# Tuning a Minibinder Against an ArsR-Type Domain

Our target was a bacterial HTH arsR-type domain-containing protein.

Target sequence: MITDSEMDGVFQALAHATRREILDHLRDEPGIPVGQLAKKFDVSRIAVMAHLSVLERANLIVSEKDGRTRKLYLNAVPIQQIHQRWTDSFSEHFASRVTTLKQAAEQAAKQGE

Starting minibinder: SEEEEEEDEEFRELFEETVREGRRRLPGVPENVIKAIAANVLEVLAAGGEVTINTTDPTIAITIIVITPIARRLLREYRRRRRQR

Structure prediction before any mutation:
């Protein structure tokens, strides 16, 4: 389960358009080299590198060195964990209620004559 | 290229120094906030723009106020060193 501190970090990292666009590119082109990614943006390479550090600290990207090249991948796990915090409990509660009603109906049918 | 890798590493060091200086001056502000603001400020400054404060959150506002001059100084130093090569 994601902690509140980790969740705050993810929200801070997502609260900037350039960082969201970086994640969009990593979704579409897993393993893109840093230099190639930076060329897609109208902001300076300095800014791109700073944004990557923010995303990496939030565990939203993973990098891998391949020789002289740093390749980047989206890590959606923290986003998934945030999504699950308020949706899985609702979904599990609803499914449990349906299962309980089904079990009660099945038990009544078996006890019928 | 090798030259791009060296420039990226120099910037990483400079960005980390911006964050460290911000943390010294803002011990009560979480590191993730300081890092995010430093990156946002550097994007504006590197484009030649003016940093504005468009927030009612006092923690965010004070962090922008403190980080902006640090980032501006270190960006100037970084660019000066690149021109001297």

Every structure and binding effect here is a computed estimate that only experiments could confirm.

## Mutant 1

We began with binder glutamate 2 to glutamine, leucine 75 to phenylalanine and arginine 79 to glutamine. Glu2 had formed a salt bridge with target Arg68, while Leu75 rested against target Ile46 and Arg79 grazed it.

Predicted binding dropped sharply. No reliable complex emerged, leaving the cause open, and the starting design remained the incumbent.

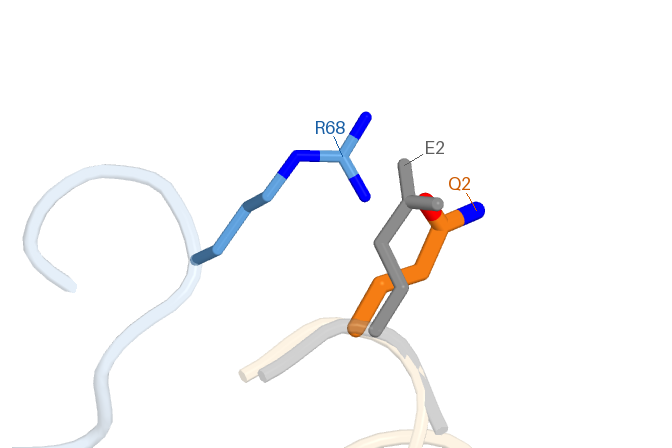
Glutamate 2 to glutamine near target Arg68, with the old side chain gray, the new one orange and target residues blue. Here and below, any dashes link polar atoms that lie close in one sampled model; the text follows the consensus of the predictions, so the two can differ.

## Mutant 2

Next came binder aspartate 8 to tyrosine and valine 33 to histidine. Asp8 had paired with target Arg45 and touched Met49; Val33 lay against target Gln12.

Modelled affinity fell far below the incumbent's, without a dependable placement. Tyrosine could not supply aspartate's charge, which may have mattered.

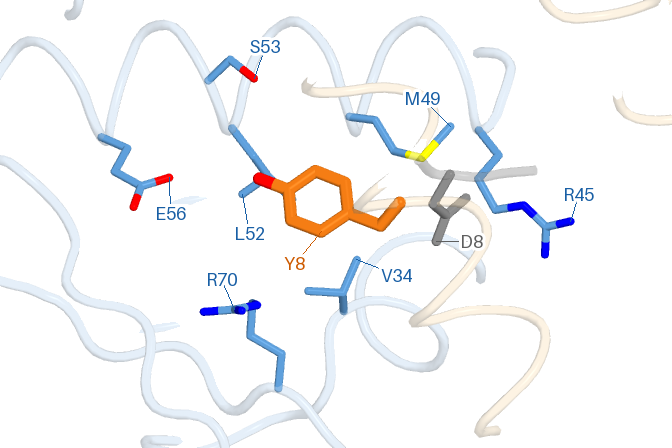
Aspartate 8 to tyrosine near target Arg45, Met49 and Arg70.

## Mutant 3

Here we had binder glutamate 5 to tyrosine and glutamate 43 to tryptophan. Glu5 had leaned on target Arg68. Glu43 hydrogen-bonded to target His16, Thr18 and His51 and touched Val43 and Ala47.

This binder badly underperformed the incumbent in prediction, and its position was uncertain. Tryptophan may have been too bulky for that partly polar site.

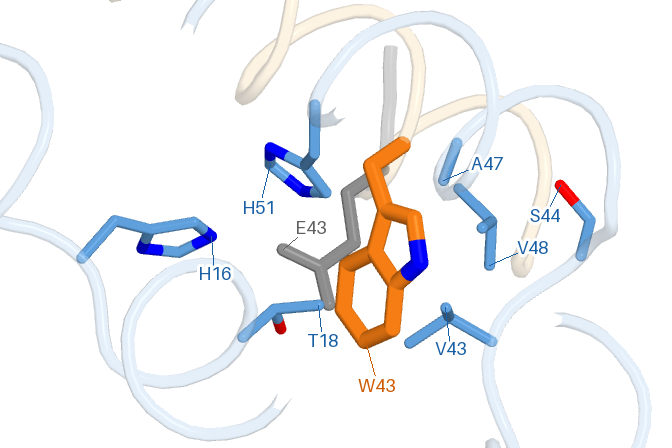
Glutamate 43 to tryptophan, overlaid on the earlier pose, near target His16, Thr18 and His51.

## Mutant 4

We tried binder aspartate 8 to glutamate, leucine 75 to phenylalanine and tyrosine 78 to asparagine. Asp8 had bridged to target Arg45, and the other two, on helix 3, touched target Ile46.

Binding fell steeply, per the model, with no trustworthy arrangement. Charge was preserved, so altered reach or packing seemed likelier causes.

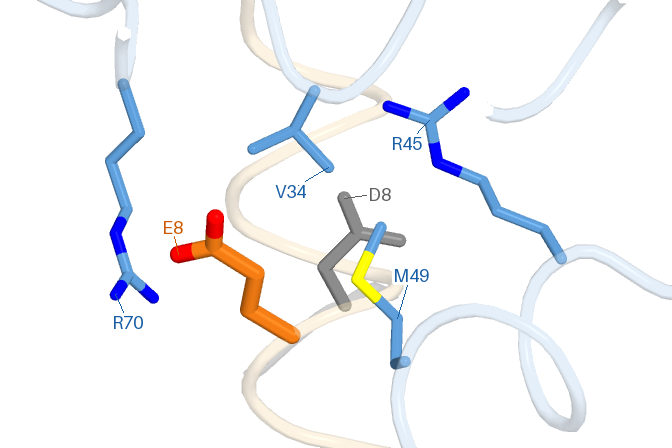
Aspartate 8 to glutamate near target Arg45 and Met49.

## Mutant 5

Both substitutions sat on the binder's first helix: glutamate 5 to lysine and phenylalanine 15 to isoleucine. Glu5 had touched target Arg68, and Phe15 covered target Ala50 and Ser53.

Computed affinity decreased greatly, and the docking was unresolved. Lysine brought a positive charge toward arginine, while isoleucine removed a broad ring; either might have hurt.

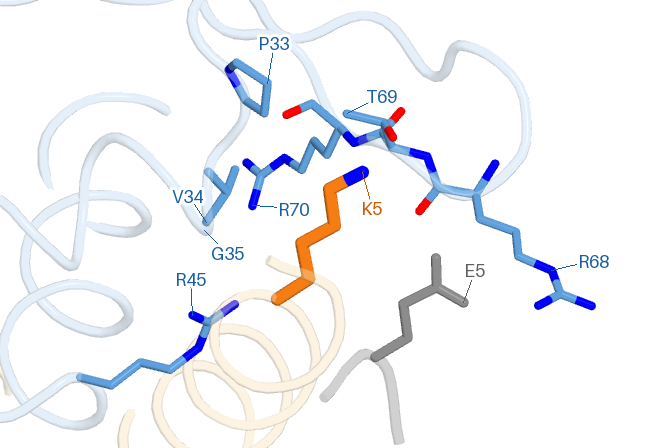
Glutamate 5 to lysine, overlaid on the earlier pose, near target Arg45, Arg68 and Arg70.

## Mutant 6

Now consider binder phenylalanine 11 to aspartate and phenylalanine 15 to threonine. Together, these rings had covered target Ile46, Met49, Ala50 and Ser53.

The mutant was predicted to trail the incumbent by far, with no credible complex. Small polar side chains were probably poor partners for this largely hydrophobic patch.

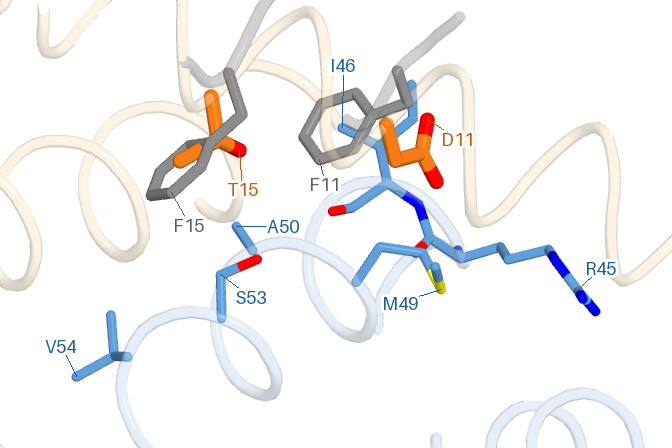
Phenylalanine 11 to aspartate and phenylalanine 15 to threonine, overlaid on the earlier pose, near target Ile46, Met49 and Ala50.

## Mutant 7

We then tried binder asparagine 32 to aspartate, alanine 39 to threonine and leucine 75 to isoleucine. These had touched, respectively, target Gly9, the Ala50 and His51 pair, and Ile46.

Predicted binding plunged, and the binder could not be placed reliably. The new aspartate may have been repelled by target Asp8, or threonine may have crowded the interface.

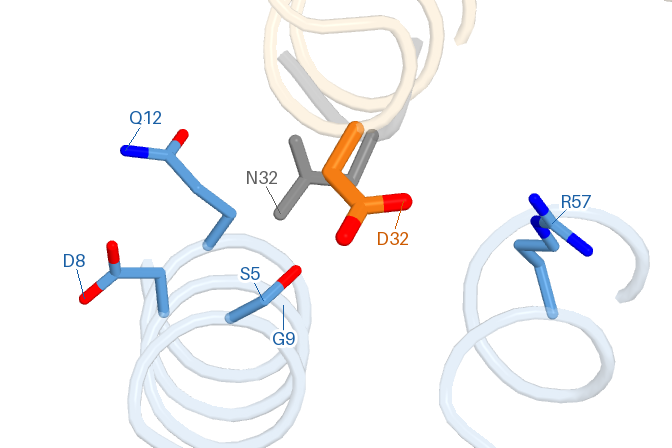
Asparagine 32 to aspartate, overlaid on the earlier pose, near target Asp8, Gly9 and Gln12.

## Mutant 8

On the binder's second helix came lysine 35 to glutamine and alanine 39 to leucine. Lys35 had lain along target Arg57, and Ala39 against target Ala50 and His51.

Expected affinity was far below the incumbent's, and the geometry was uncertain. Perhaps leucine held apart helices that alanine had let approach closely.

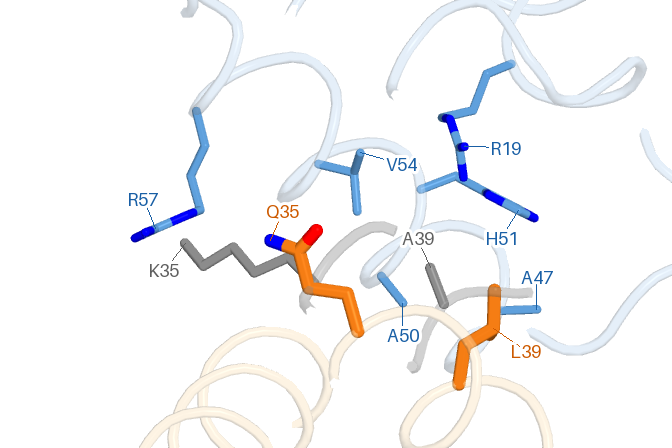
Alanine 39 to leucine and lysine 35 to glutamine near target Ala50, His51 and Arg57.

## Mutant 9

This mutant combined binder glutamate 5 to alanine with phenylalanine 15 to valine. The original residues had met target Arg68 and target Ala50 and Ser53, respectively.

It fell well short of the incumbent in the model, lacking a convincing bound structure. Both side chains shrank, plausibly giving up useful contact surface.

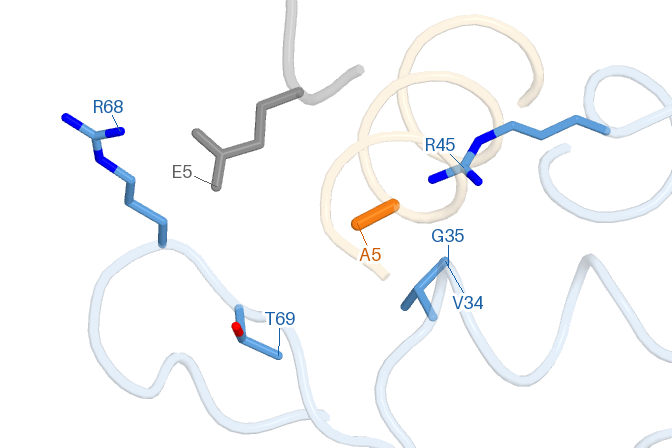
Glutamate 5 to alanine, overlaid on the earlier pose, near target Arg45 and Arg68.

## Mutant 10

Next were binder phenylalanine 15 to tyrosine and asparagine 32 to glutamine. Phe15 had rested on target Ala50 and Ser53, and Asn32 on target Gly9.

Binding dropped heavily, per the model. These were chemically modest substitutions, and with no reliable structure, the contacts offered no explanation.

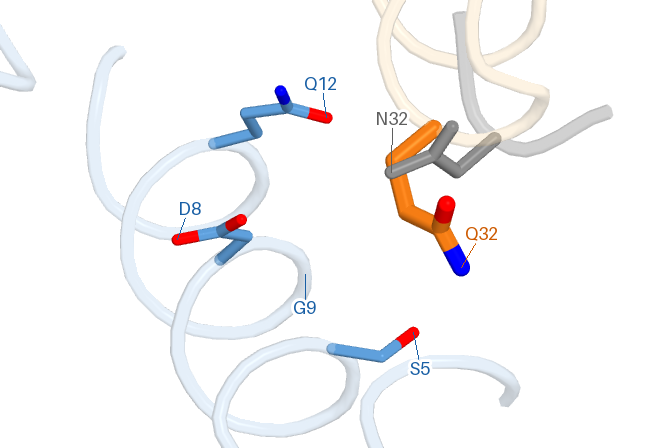
Asparagine 32 to glutamine near target Asp8, Gly9 and Gln12.

## Mutant 11

We tried binder glutamate 2 to aspartate, leucine 75 to phenylalanine and arginine 79 to glutamate. Glu2 had paired with target Arg68; the others bordered target Ile46, Arg79 only lightly.

Computed affinity decreased steeply, without a settled binding mode. Phe75 had now appeared in three such mutants, though never alone.

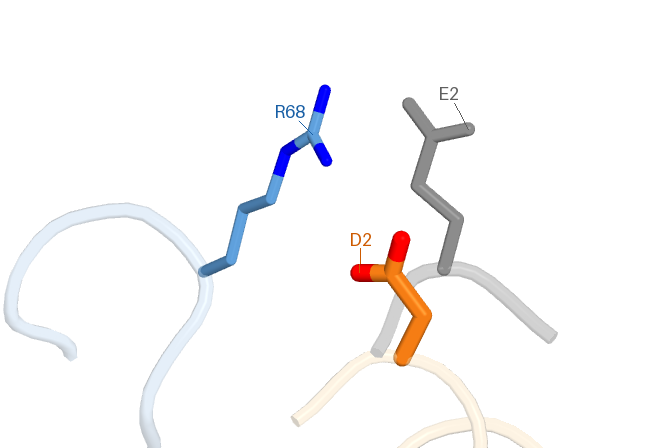
Glutamate 2 to aspartate, overlaid on the earlier pose, near target Arg68.

## Mutant 12

Then came binder asparagine 32 to tyrosine and asparagine 40 to aspartate. Asn32 had touched target Gly9, while Asn40 met target His16 and hydrogen-bonded to Arg19.

This binder was predicted to outbind the incumbent by a wide margin, and both substitutions were carried forward. Tyr32 spread across target Asp8, Gly9 and Gln12, its ring plausibly using the room beside glycine. Asp40 kept the His16 contact and formed a salt bridge with Arg19. Either or both could explain the gain. Elsewhere, binder Glu5 gained a salt bridge to target Arg68, and binder Leu75 left target Ile46.

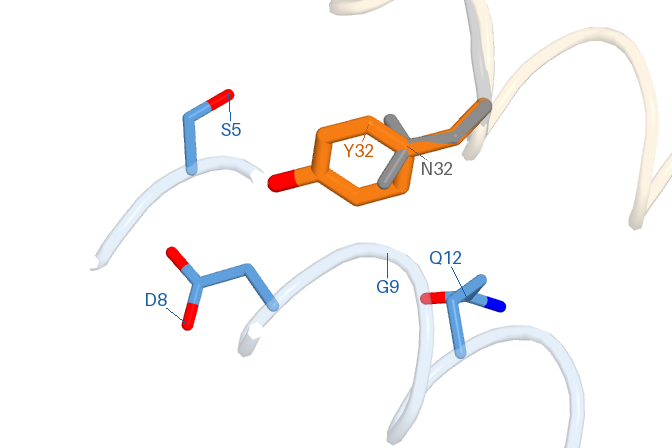
Asparagine 32 to tyrosine near target Asp8, Gly9 and Gln12.

## Mutant 13

We next tried binder alanine 39 to isoleucine and leucine 42 to tryptophan. Ala39 had nestled against target Ala50 and His51, and Leu42 just brushed Ala50.

Predicted binding dropped far below the new incumbent's, with no dependable complex. Crowding seemed likely, consistent with the earlier mutants that enlarged position 39.

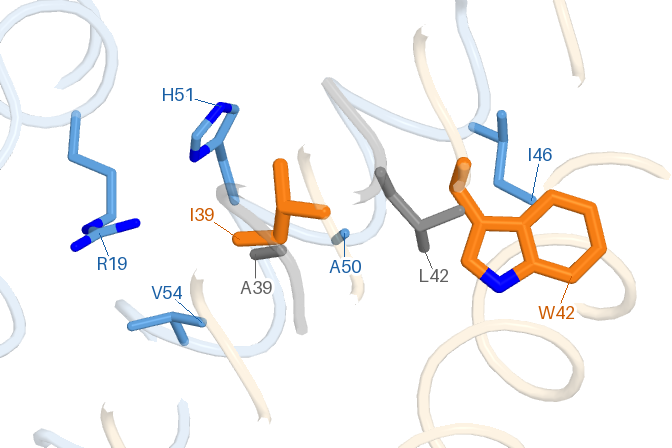
Alanine 39 to isoleucine and leucine 42 to tryptophan near target Ala50, His51 and Val54.

## Mutant 14

Here the binder took glutamate 16 to aspartate, lysine 35 to aspartate and glutamate 43 to histidine. Glu16 and Lys35 had hydrogen-bonded to target Ser53, with Lys35 also touching Val54 and Arg57. Glu43 hydrogen-bonded to target Thr18 and His51.

Modelled affinity increased, and this mutant became the incumbent. Both aspartates formed salt bridges with target Arg57, so replacing a like charge with an opposite one probably helped. His43 kept the hydrogen bond to target His51 and nestled among Thr18, Val43 and Ala47, apparently fitting where tryptophan may not have.

Binder Phe15 also reached target Val54 and Arg57, and binder Phe11 traded target Ala50 for Arg45. Binder Glu5 and Glu31 lost their salt bridges. No single substitution could claim the credit.

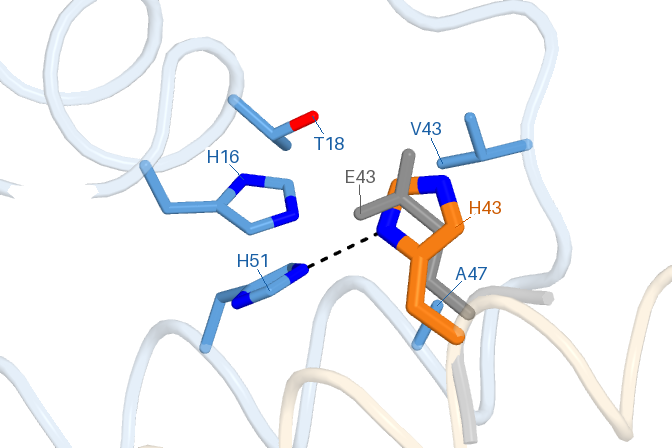
Glutamate 43 to histidine near target Thr18, Val43, Ala47 and His51.

## Mutant 15

Now take binder glutamate 5 to tyrosine, aspartate 35 to tryptophan and alanine 46 to leucine. Glu5 had touched target Arg68, Asp35 paired with target Arg57, and Ala46 met target Ile46.

This binder greatly underperformed the incumbent in prediction. Tyr5 and Leu46 kept their partners, while Trp35 lay against target Arg57 and Ala58 without the salt bridge. The binder shifted, and despite new contacts elsewhere, its Phe15 lost target Ala50 and Val54. Added bulk and lost charge pairing may both have contributed.

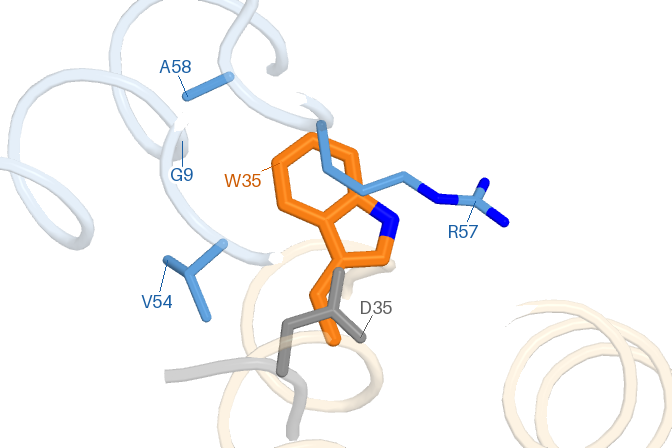
Aspartate 35 to tryptophan near target Val54, Arg57 and Ala58.

## Mutant 16

We tried binder glutamate 5 to lysine and aspartate 16 to glutamate. Glu5 had rested on target Arg68, and Asp16 bridged to target Arg57.

Binding held roughly steady, per the model, and the incumbent stayed. Both new residues only skimmed their arginines, while binder Asp35 lay more closely against Arg57, perhaps compensating. Neither original contact appeared essential in this background.

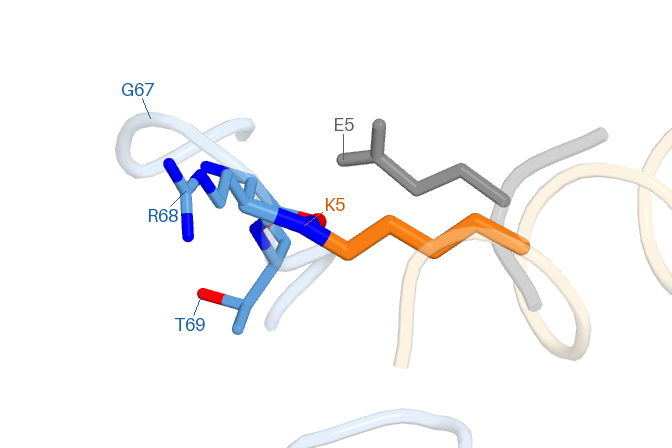
Glutamate 5 to lysine near target Gly67, Arg68 and Thr69.

## What the target asked of a binder

The best design was mutant 14, carrying Asp16, Tyr32, Asp35, Asp40 and His43. Its interface was confidently modelled, and its predicted binding far exceeded the starting design's.

Final sequence: SEEEEEEDEEFRELFDETVREGRRRLPGVPEYVIDAIAADVLHVLAAGGEVTINTTDPTIAITIIVITPIARRLLREYRRRRRQR

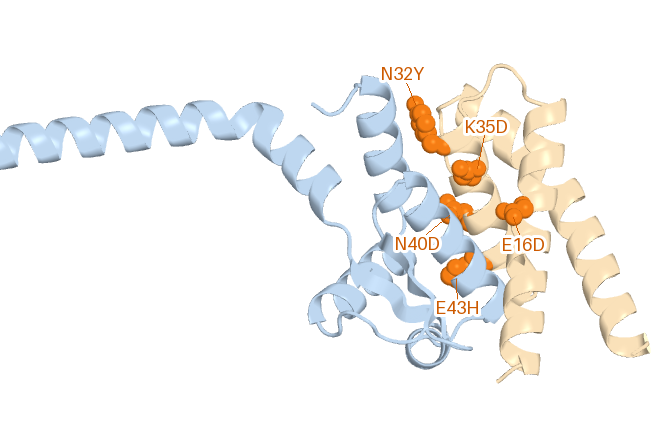
The final complex, with the target pale blue, the binder pale orange and side chains that differ from the start as orange spheres.

Because substitutions always came in groups, the lessons for individual positions remained inferences. The predictions favored phenylalanines at binder positions 11 and 15, covering the target's surface from Ile46 to Val54. They favored acidic partners for the target's arginines: binder Asp8 for Arg45, Asp40 for Arg19 and Asp35 for Arg57, with Asp16 more dispensable. They also favored binder Tyr32 over target Gly9, binder His43 beside target His51, and a small alanine at binder position 39.

What they disfavored were mutants that replaced either phenylalanine, enlarged positions 39, 42 or 46, or put tryptophan at 35 or 43.